Reshaping a minibinder for a thioredoxin-like protein

The target is a thioredoxin-like protein from Bacillales, and the sequence used here may be just one domain of it.

Target sequence: MKPIRYMLLGFLAIIIFSGCSKSSKEFIEELKPQHSNYKLHLFYTDGSTPYNEMNEVQVFINSSPVFKDNITEMNGHDYSERLNKKLKKLGITTYPMYVLMNKDGVVYKSPYLSEMKSLIKQELKLN

The starting design is a 64-residue minibinder: PEAVAFRDPASDTYFVFLRVGDPDDREIPAVQVDDGDTEEEVLALLDDPEARELYREFVRRLRQ

In silico complex, binder last:
Amino acid sequence: MKPIRYMLLGFLAIIIFSGCSKSSKEFIEELKPQHSNYKLHLFYTDGSTPYNEMNEVQVFINSSPVFKDNITEMNGHDYSERLNKKLKKLGITTYPMYVLMNKDGVVYKSPYLSEMKSLIKQELKLN
Amino acid sequence: PEAVAFRDPASDTYFVFLRVGDPDDREIPAVQVDDGDTEEEVLALLDDPEARELYREFVRRLRQ
Repeated sequence: MKPIRYMLLGFLAIIIFSGCSKSSKEFIEELKPQHSNYKLHLFYTDGSTPYNEMNEVQVFINSSPVFKDNITEMNGHDYSERLNKKLKKLGITTYPMYVLMNKDGVVYKSPYLSEMKSLIKQELKLN
Repeated sequence: PEAVAFRDPASDTYFVFLRVGDPDDREIPAVQVDDGDTEEEVLALLDDPEARELYREFVRRLRQ
């Protein structure tokens, strides 16, 4: 028997395996909150250390018990070409990007922290 | 790999930032810590074993 048939099956398995490490659906599930009603994600540009921006978000969250009670999970994400490809599928093409998630998915996204603060206030019905 | 916290002396709540993951998928989960939380209570909020180990190391260094 010629091994050509096994090579074709192995080749197809390699192509399938190599072409799909994660789907957009799997990526969204990884971003959802595990322990709170909301999770805030900060996606940063290449070569940036985002600690100043993450600290500013921390100050905002700590500014009200309503924010602290509802947004107990936050995640910063270093830029990579691999991550950028996943974000493009979600319509995220501008950096930095702030993304608010609930258990159903993306609630808001904005490249501007001031806008994200306003959207969070609106979401949580603060005056 | 690093664990960093920025504390406002006037606040009883802060985030500990825990840089974890592979070079192509590196992230900084942040765990919210209140004054009075035990180490075990905070660890229960961390699903990633690497993040849990970084937090244990962070606490250990604070005790020194």

The site on the target combines a helical face running from Tyr51 to Asn62, a strand from Glu73 to His77, and nearby loop residues such as His35 and Asp78. Every structure and outcome here is a computed prediction, with no affinity measurements behind it.

Each round makes substitutions in the binder and compares the variant with the template, meaning the best design so far. At first, that is the starting design.

Q: Does p.Glu27Asp undermine what the template already does well against the target?

A: Yes, predicted binding falls sharply. Glu27, on the binder's third strand, hydrogen-bonds to the target's Asn75 and rests against its His77. Aspartate keeps the charge but is one carbon shorter, and may not reach as well. The variant has no reliable bound structure in which to check that idea.

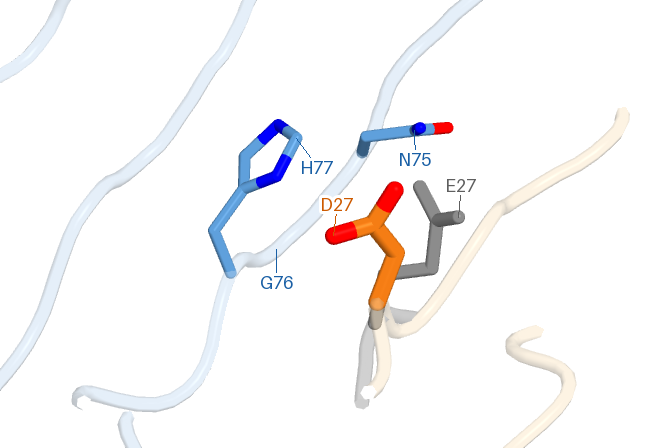
The p.Glu27Asp substitution beside target Asn75, Gly76 and His77, with the old side chain in gray, the new one in orange and target residues in blue. In every panel, a dashed line is a polar contact in that particular model; the text goes by what most predictions agree on, which may be fewer bonds.

Q: Is binding diminished in the variant with p.Tyr14Phe and p.Arg26Lys?

A: Yes, predicted binding is greatly diminished, and the binder finds no convincing position. Its Tyr14, on the second strand, only grazes target Gln58 and Asn62. Its Arg26, on the third, pairs backbone to backbone with target Asp78 and lies against that residue. Both substitutions look mild, but they arrive together, so neither can be singled out.

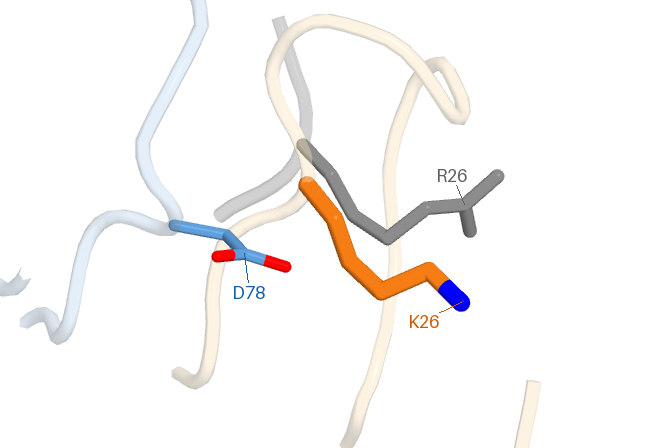
The p.Arg26Lys substitution beside target Asp78.

Q: Is the p.Arg26Tyr variant a stronger binder?

A: No, it is predicted to be far weaker, with no dependable placement. Tyrosine could in principle make the same backbone hydrogen bond to target Asp78, so the side chain probably matters too. A flexible, positive arginine plausibly suits that acidic neighbor better than a neutral ring does.

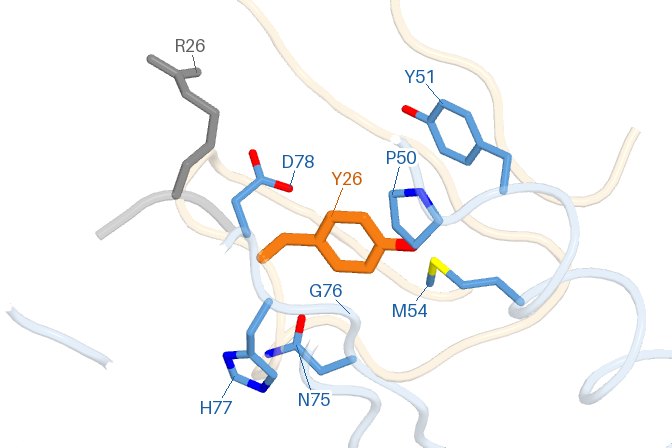
The p.Arg26Tyr variant overlaid on the template's pose, near target Tyr51, His77 and Asp78.

Q: Do p.Glu2Asp and p.Tyr14Arg undermine the template's hold on the target?

A: Yes, the prediction is much worse, and the binding mode becomes uncertain. Glu2, on the binder's first strand, hydrogen-bonds to target Tyr51, and a shorter acid may fall short. Arginine at binder position 14 also brings a charge to the edge of the target's helix. Either could be responsible.

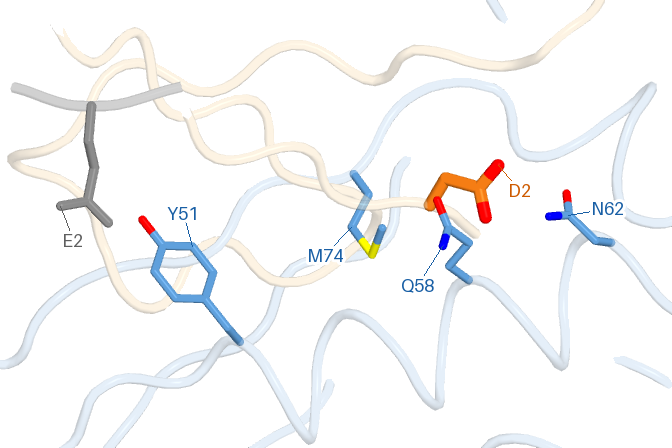
The p.Glu2Asp substitution overlaid on the template's pose, with target Tyr51, Gln58, Asn62 and Met74.

Q: Is binding diminished in the p.Phe6Gln variant?

A: Yes, it is expected to drop steeply. Phe6, on the binder's first strand, lies against target Tyr51 and Asn55, while its backbone hydrogen-bonds to Gln58. Glutamine yields no trustworthy complex, perhaps because a polar, flexible chain cannot replace the ring's broad, flat surface.

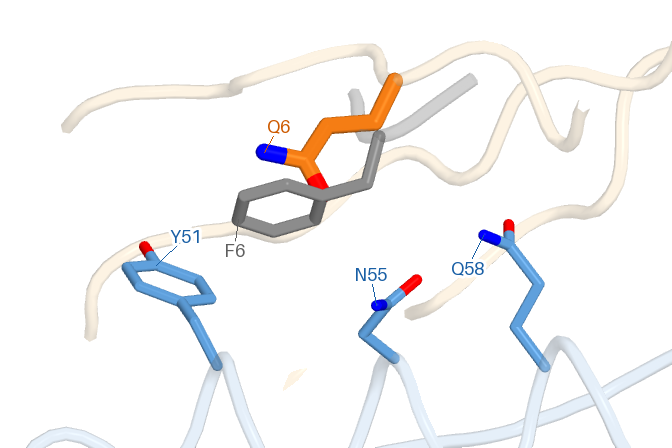
The p.Phe6Gln variant overlaid on the template's pose, beside target Tyr51, Asn55 and Gln58.

Q: Is the p.Leu45Ala variant a stronger binder?

A: No, it is modelled as much weaker and cannot be placed with confidence. Leu45, in the binder's first helix, touches the target's His35. Trimming it to a methyl group probably gives up that contact, and might also loosen the binder's own fold.

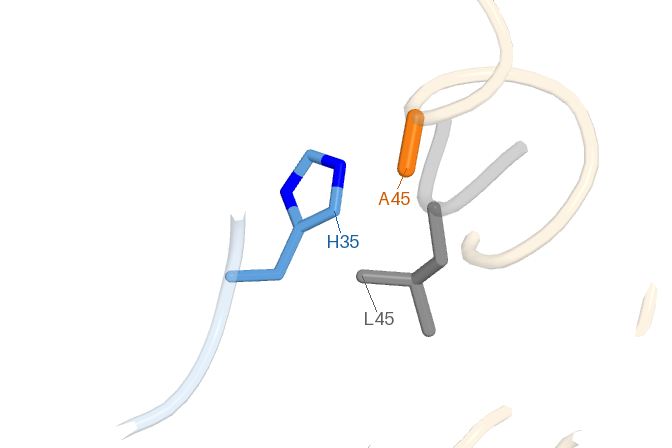
The p.Leu45Ala variant overlaid on the template's pose, beside target His35.

Q: Does p.Phe15Ile undermine what the template does well?

A: Yes, severely, according to the prediction. Phe15, on the binder's second strand, nestles against target Gln58, Ile61 and Met74, with a backbone hydrogen bond to Gln58. Isoleucine gives no settled complex. It is still hydrophobic, but its shorter, branched shape may fail to span the gap between the target's helix and strand.

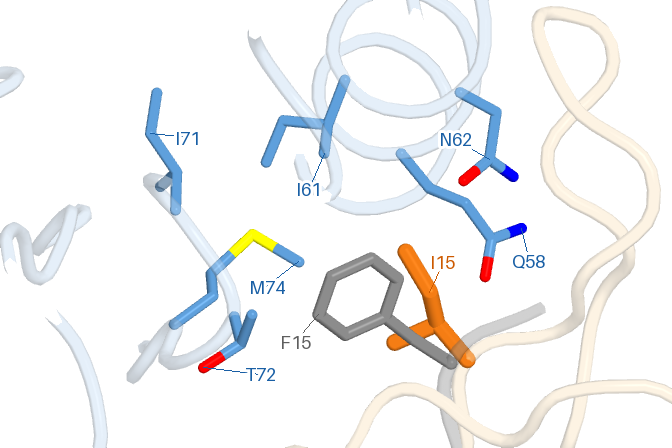
The p.Phe15Ile variant overlaid on the template's pose, near target Gln58, Ile61 and Met74.

Q: Is binding diminished in the variant with p.Val4Ile and p.Phe17Val?

A: Yes, computed binding is far poorer, without a credible docked arrangement. The binder's Val4, on the first strand, touches target Tyr51, and its Phe17, on the second, covers Tyr51, Met54 and Met74. Losing a ring from this hydrophobic patch is a plausible cause, but crowding by the added isoleucine cannot be excluded.

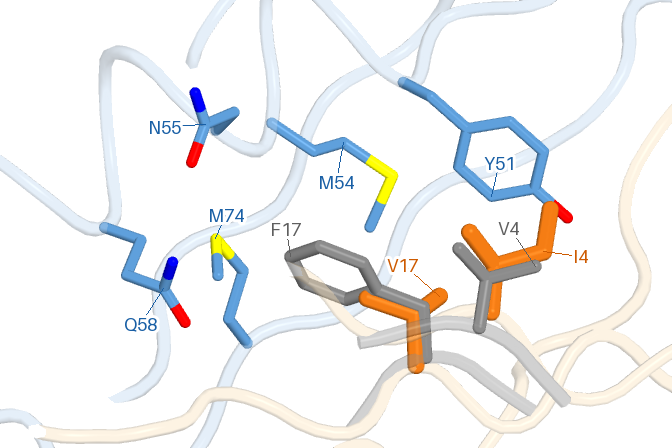
The p.Phe17Val and p.Val4Ile variant overlaid on the template's pose, near target Tyr51, Met54 and Met74.

Q: Is the p.Thr13Val variant a stronger binder?

A: Yes, it is predicted to be stronger. Thr13, on the binder's second strand, contacts target Asn62 and Lys68, hydrogen-bonding to the first through its backbone and also to the second. Valine only brushes them, while binder Ile28 gains a contact with target Thr49. Swapping a hydroxyl for a methyl may steady the strand or let the binder settle differently. This variant becomes the template.

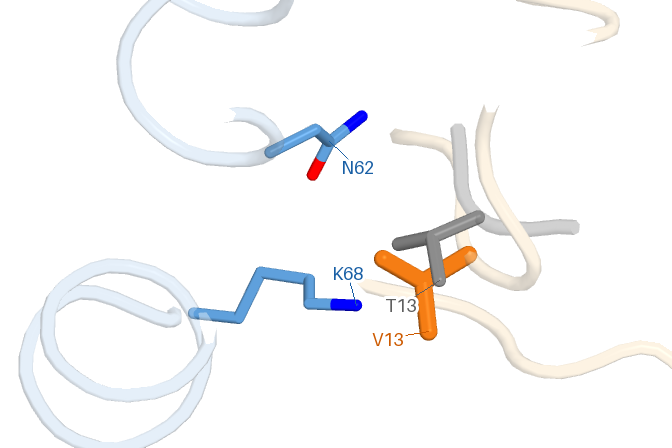
The p.Thr13Val substitution beside target Asn62 and Lys68.

Q: Do p.Phe6Leu and p.Phe15Val undermine the new template?

A: Yes, predicted binding is weaker. The binder's Leu6 still meets target Tyr51 and Asn55, and its Val15 still meets Gln58, as the rings do in the template. Elsewhere, binder Glu2 and Gln32 gain hydrogen bonds to target Tyr51 and Asn62, and binder Phe17 reaches Asn55, but Ile28 leaves target Thr49. The smaller side chains may cover the same partners less fully, though their separate effects are unclear.

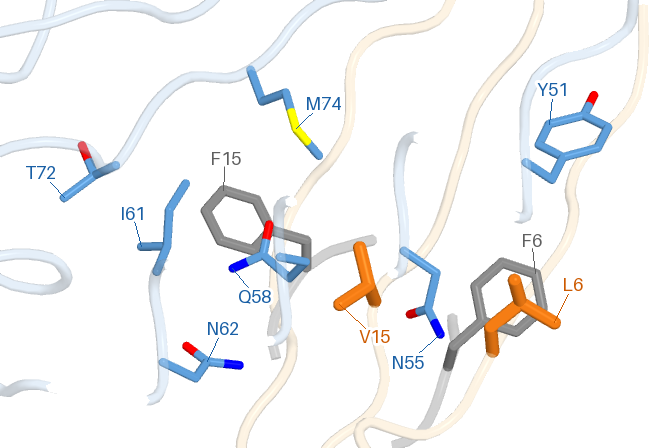
The p.Phe15Val and p.Phe6Leu substitutions near target Tyr51, Asn55 and Gln58.

Q: Is binding diminished in the p.Leu62Ala variant?

A: No, predicted binding is enhanced. This position, in the binder's second helix, has no lasting contact with the target as either leucine or alanine, so the contacts do not explain the gain. Alanine favors helices, and an indirect effect through the fold is possible. It joins Val13 in the template.

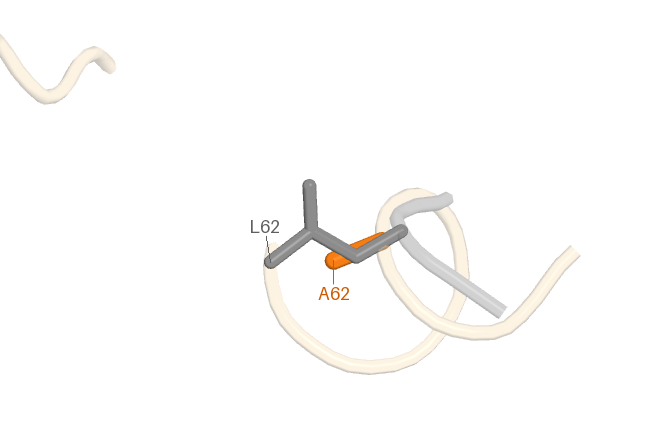
The p.Leu62Ala substitution, with no target residue close enough to draw.

Q: Is the p.Pro29His variant a stronger binder?

A: No, it is predicted to be weaker. Pro29, on the binder's third strand, sits against target Asn75, whereas histidine only skims Asn75 and Met74. In this setting, the larger side chain seems to give up a snug contact without finding a replacement.

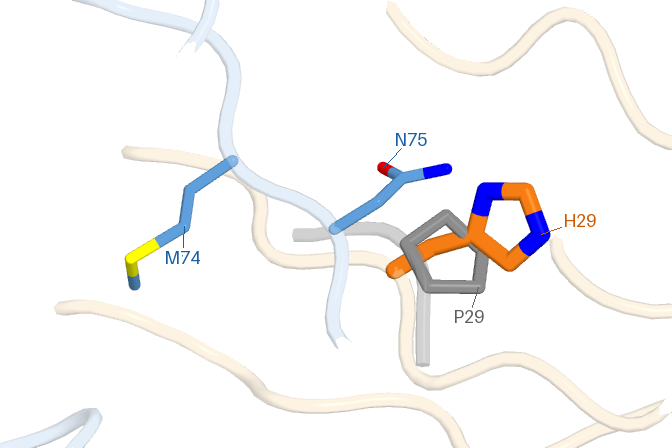
The p.Pro29His substitution beside target Met74 and Asn75.

Q: Does p.Glu27Val undermine what the template does well?

A: Yes, the predicted loss is large, and no clear binding mode remains. Binder Glu27 supplies a hydrogen bond to target Asn75 that valine's side chain cannot make. With proline at binder position 29, that may leave Asn75 short of a polar partner.

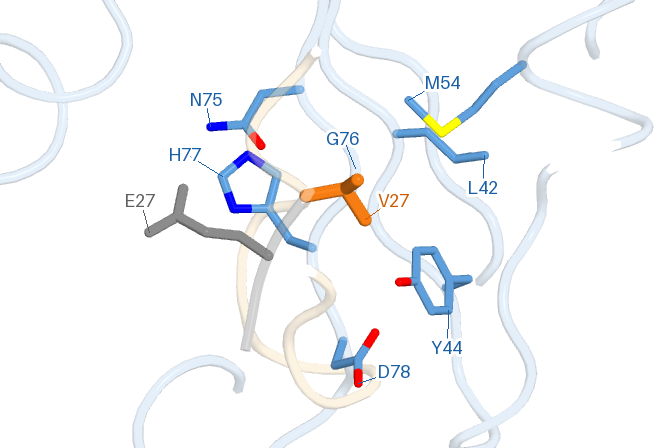
The p.Glu27Val variant overlaid on the template's pose, near target Asn75, Gly76 and His77.

Q: Is binding diminished by p.Phe6Leu on its own?

A: Yes, it is heavily diminished in the prediction. The template's Phe6 rests on target Tyr51 and Asn55, with a backbone hydrogen bond to Gln58, while the leucine variant has no secure placement. The same substitution costs less in round 10, alongside p.Phe15Val on an earlier template, so the size of the penalty appears to depend on context.

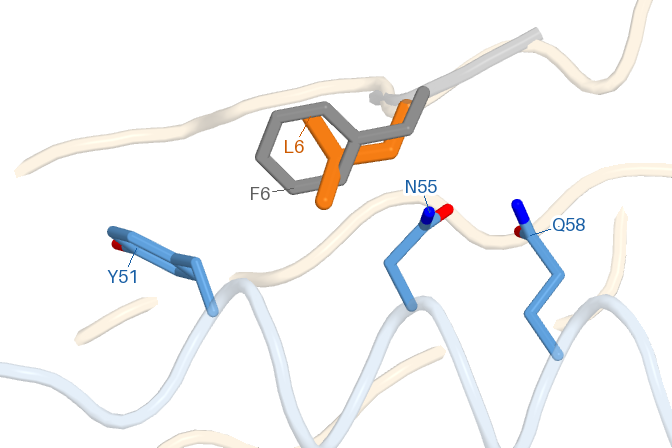
The p.Phe6Leu substitution beside target Tyr51, Asn55 and Gln58.

Q: Is the p.Phe6Ile variant a stronger binder?

A: No, it is expected to be far weaker, again without a reliable complex. Glutamine, leucine and isoleucine all fall short at binder position 6. That suggests the surface formed by target Tyr51 and Asn55 prefers an aromatic ring, and that being hydrophobic is not enough.

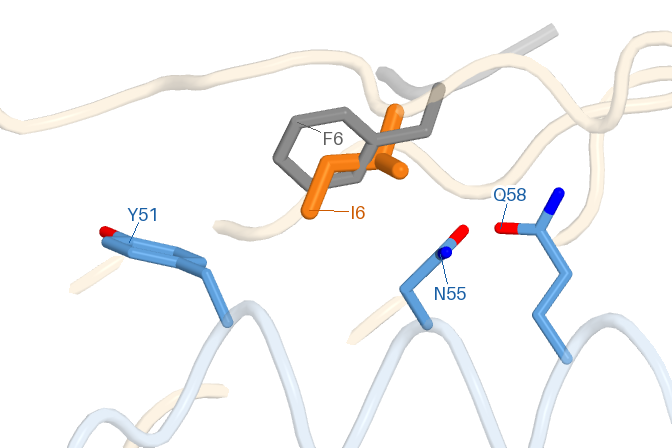
The p.Phe6Ile substitution beside target Tyr51, Asn55 and Gln58.

Q: Do p.Glu27Val and p.Pro29His together undermine the template?

A: No, they build on it, and predicted binding improves. Binder His29 now hydrogen-bonds to target Asn75, taking over Glu27's role, while Val27 lies against Asn75 and His77. The binder's Asp24 backbone and Asp25 also reach target Arg82, and its Glu2 settles against Tyr51.

Each substitution is unfavorable alone, so the gain belongs to the pair. A reasonable reading is that valine makes room for histidine, which restores the polar partner that valine removes. Both enter the template.

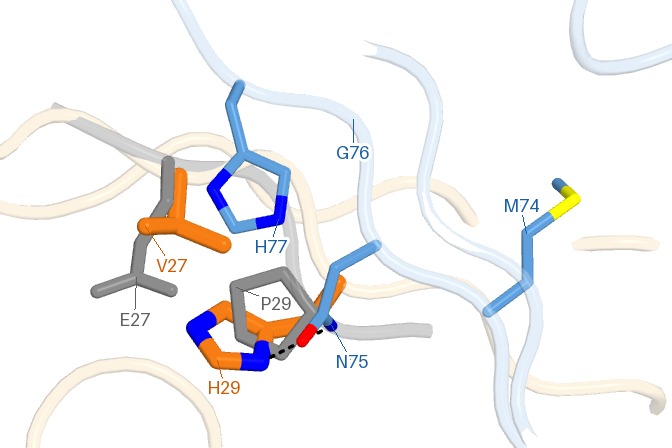
The p.Glu27Val and p.Pro29His substitutions along target Met74, Asn75, Gly76 and His77.

Q: Is binding diminished in the p.Ala30Leu variant?

A: Yes, modelled binding is diminished. Ala30, on the binder's third strand, touches target Met74 and pairs with its backbone. Leucine contacts Met54 and Gln58 instead, and that pairing disappears. Binder Phe15 shifts from target Asn62 to Asn55, Phe6 leaves target Asn55, and Asp8 loses its hydrogen bond to target Asn62. The extra bulk seems to pry the strands apart.

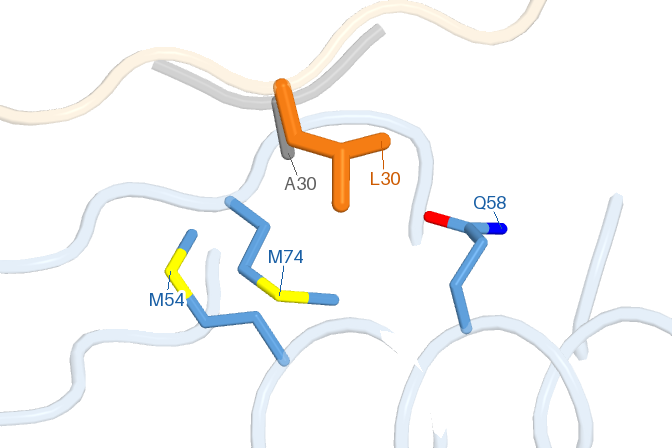
The p.Ala30Leu substitution near target Met54, Gln58 and Met74.

Q: Is the p.Glu41Gln variant a stronger binder?

A: No, it is predicted to bind about as well. Position 41, in the binder's first helix, makes no persistent target contact with or without its charge. Binder Asp24 and Asp25 lose the backbone hydrogen bond and packing to target Arg82, at little apparent cost. The template stays as it is.

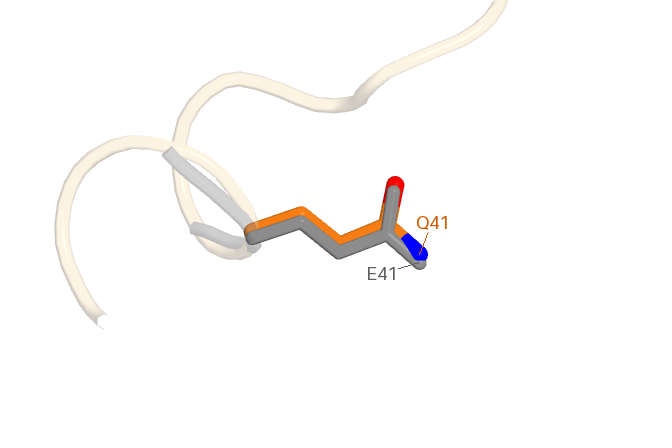
The p.Glu41Gln substitution, with no target residue close enough to draw.

The best design overall comes from round 16 and carries p.Thr13Val, p.Glu27Val, p.Pro29His and p.Leu62Ala. Its predicted binding is far better than the starting design's, and its interface is modelled with confidence.

Final sequence: PEAVAFRDPASDVYFVFLRVGDPDDRVIHAVQVDDGDTEEEVLALLDDPEARELYREFVRRARQ

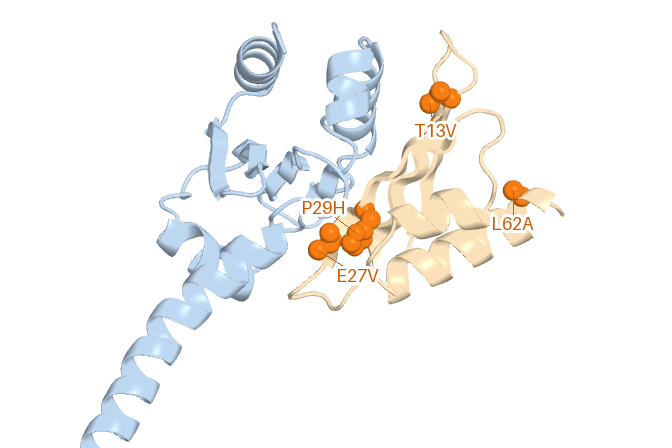
The final complex, with the target in pale blue, the binder in pale orange and the side chains that differ from the start as orange spheres.

For this target, the predictions favor a binder that extends the exposed strand and covers the neighboring helix. Binder Arg26, Ile28 and Ala30 pair their backbones with target Asp78, Gly76 and Met74. Arginine is favored at 26 and a small side chain at 30, while Ile28 adds hydrophobic contact with target Pro50, Tyr51 and Met54. Target Asn75 appears to want a hydrogen-bonding partner, best supplied here by binder His29 together with Val27.

Over the target's helix, the predictions favor rings at binder positions 6 and 15. The binder's Phe17, Val4 and Glu2 also gather around target Tyr51, though none is tested alone. Valine is preferred to threonine at binder position 13, alanine to leucine at 62, and leucine to alanine at 45. At the rim, binder Arg19, Asp25 and Asp34 form modelled salt bridges with target Asp78, Arg82 and Lys68, respectively, while binder Asp47 hydrogen-bonds to target His35 but sits near the like charge of Glu73.

The changes the predictions warn against are replacing the binder's interface phenylalanines with smaller side chains, adding bulk at position 30, and making either the Val27 or the His29 substitution without the other.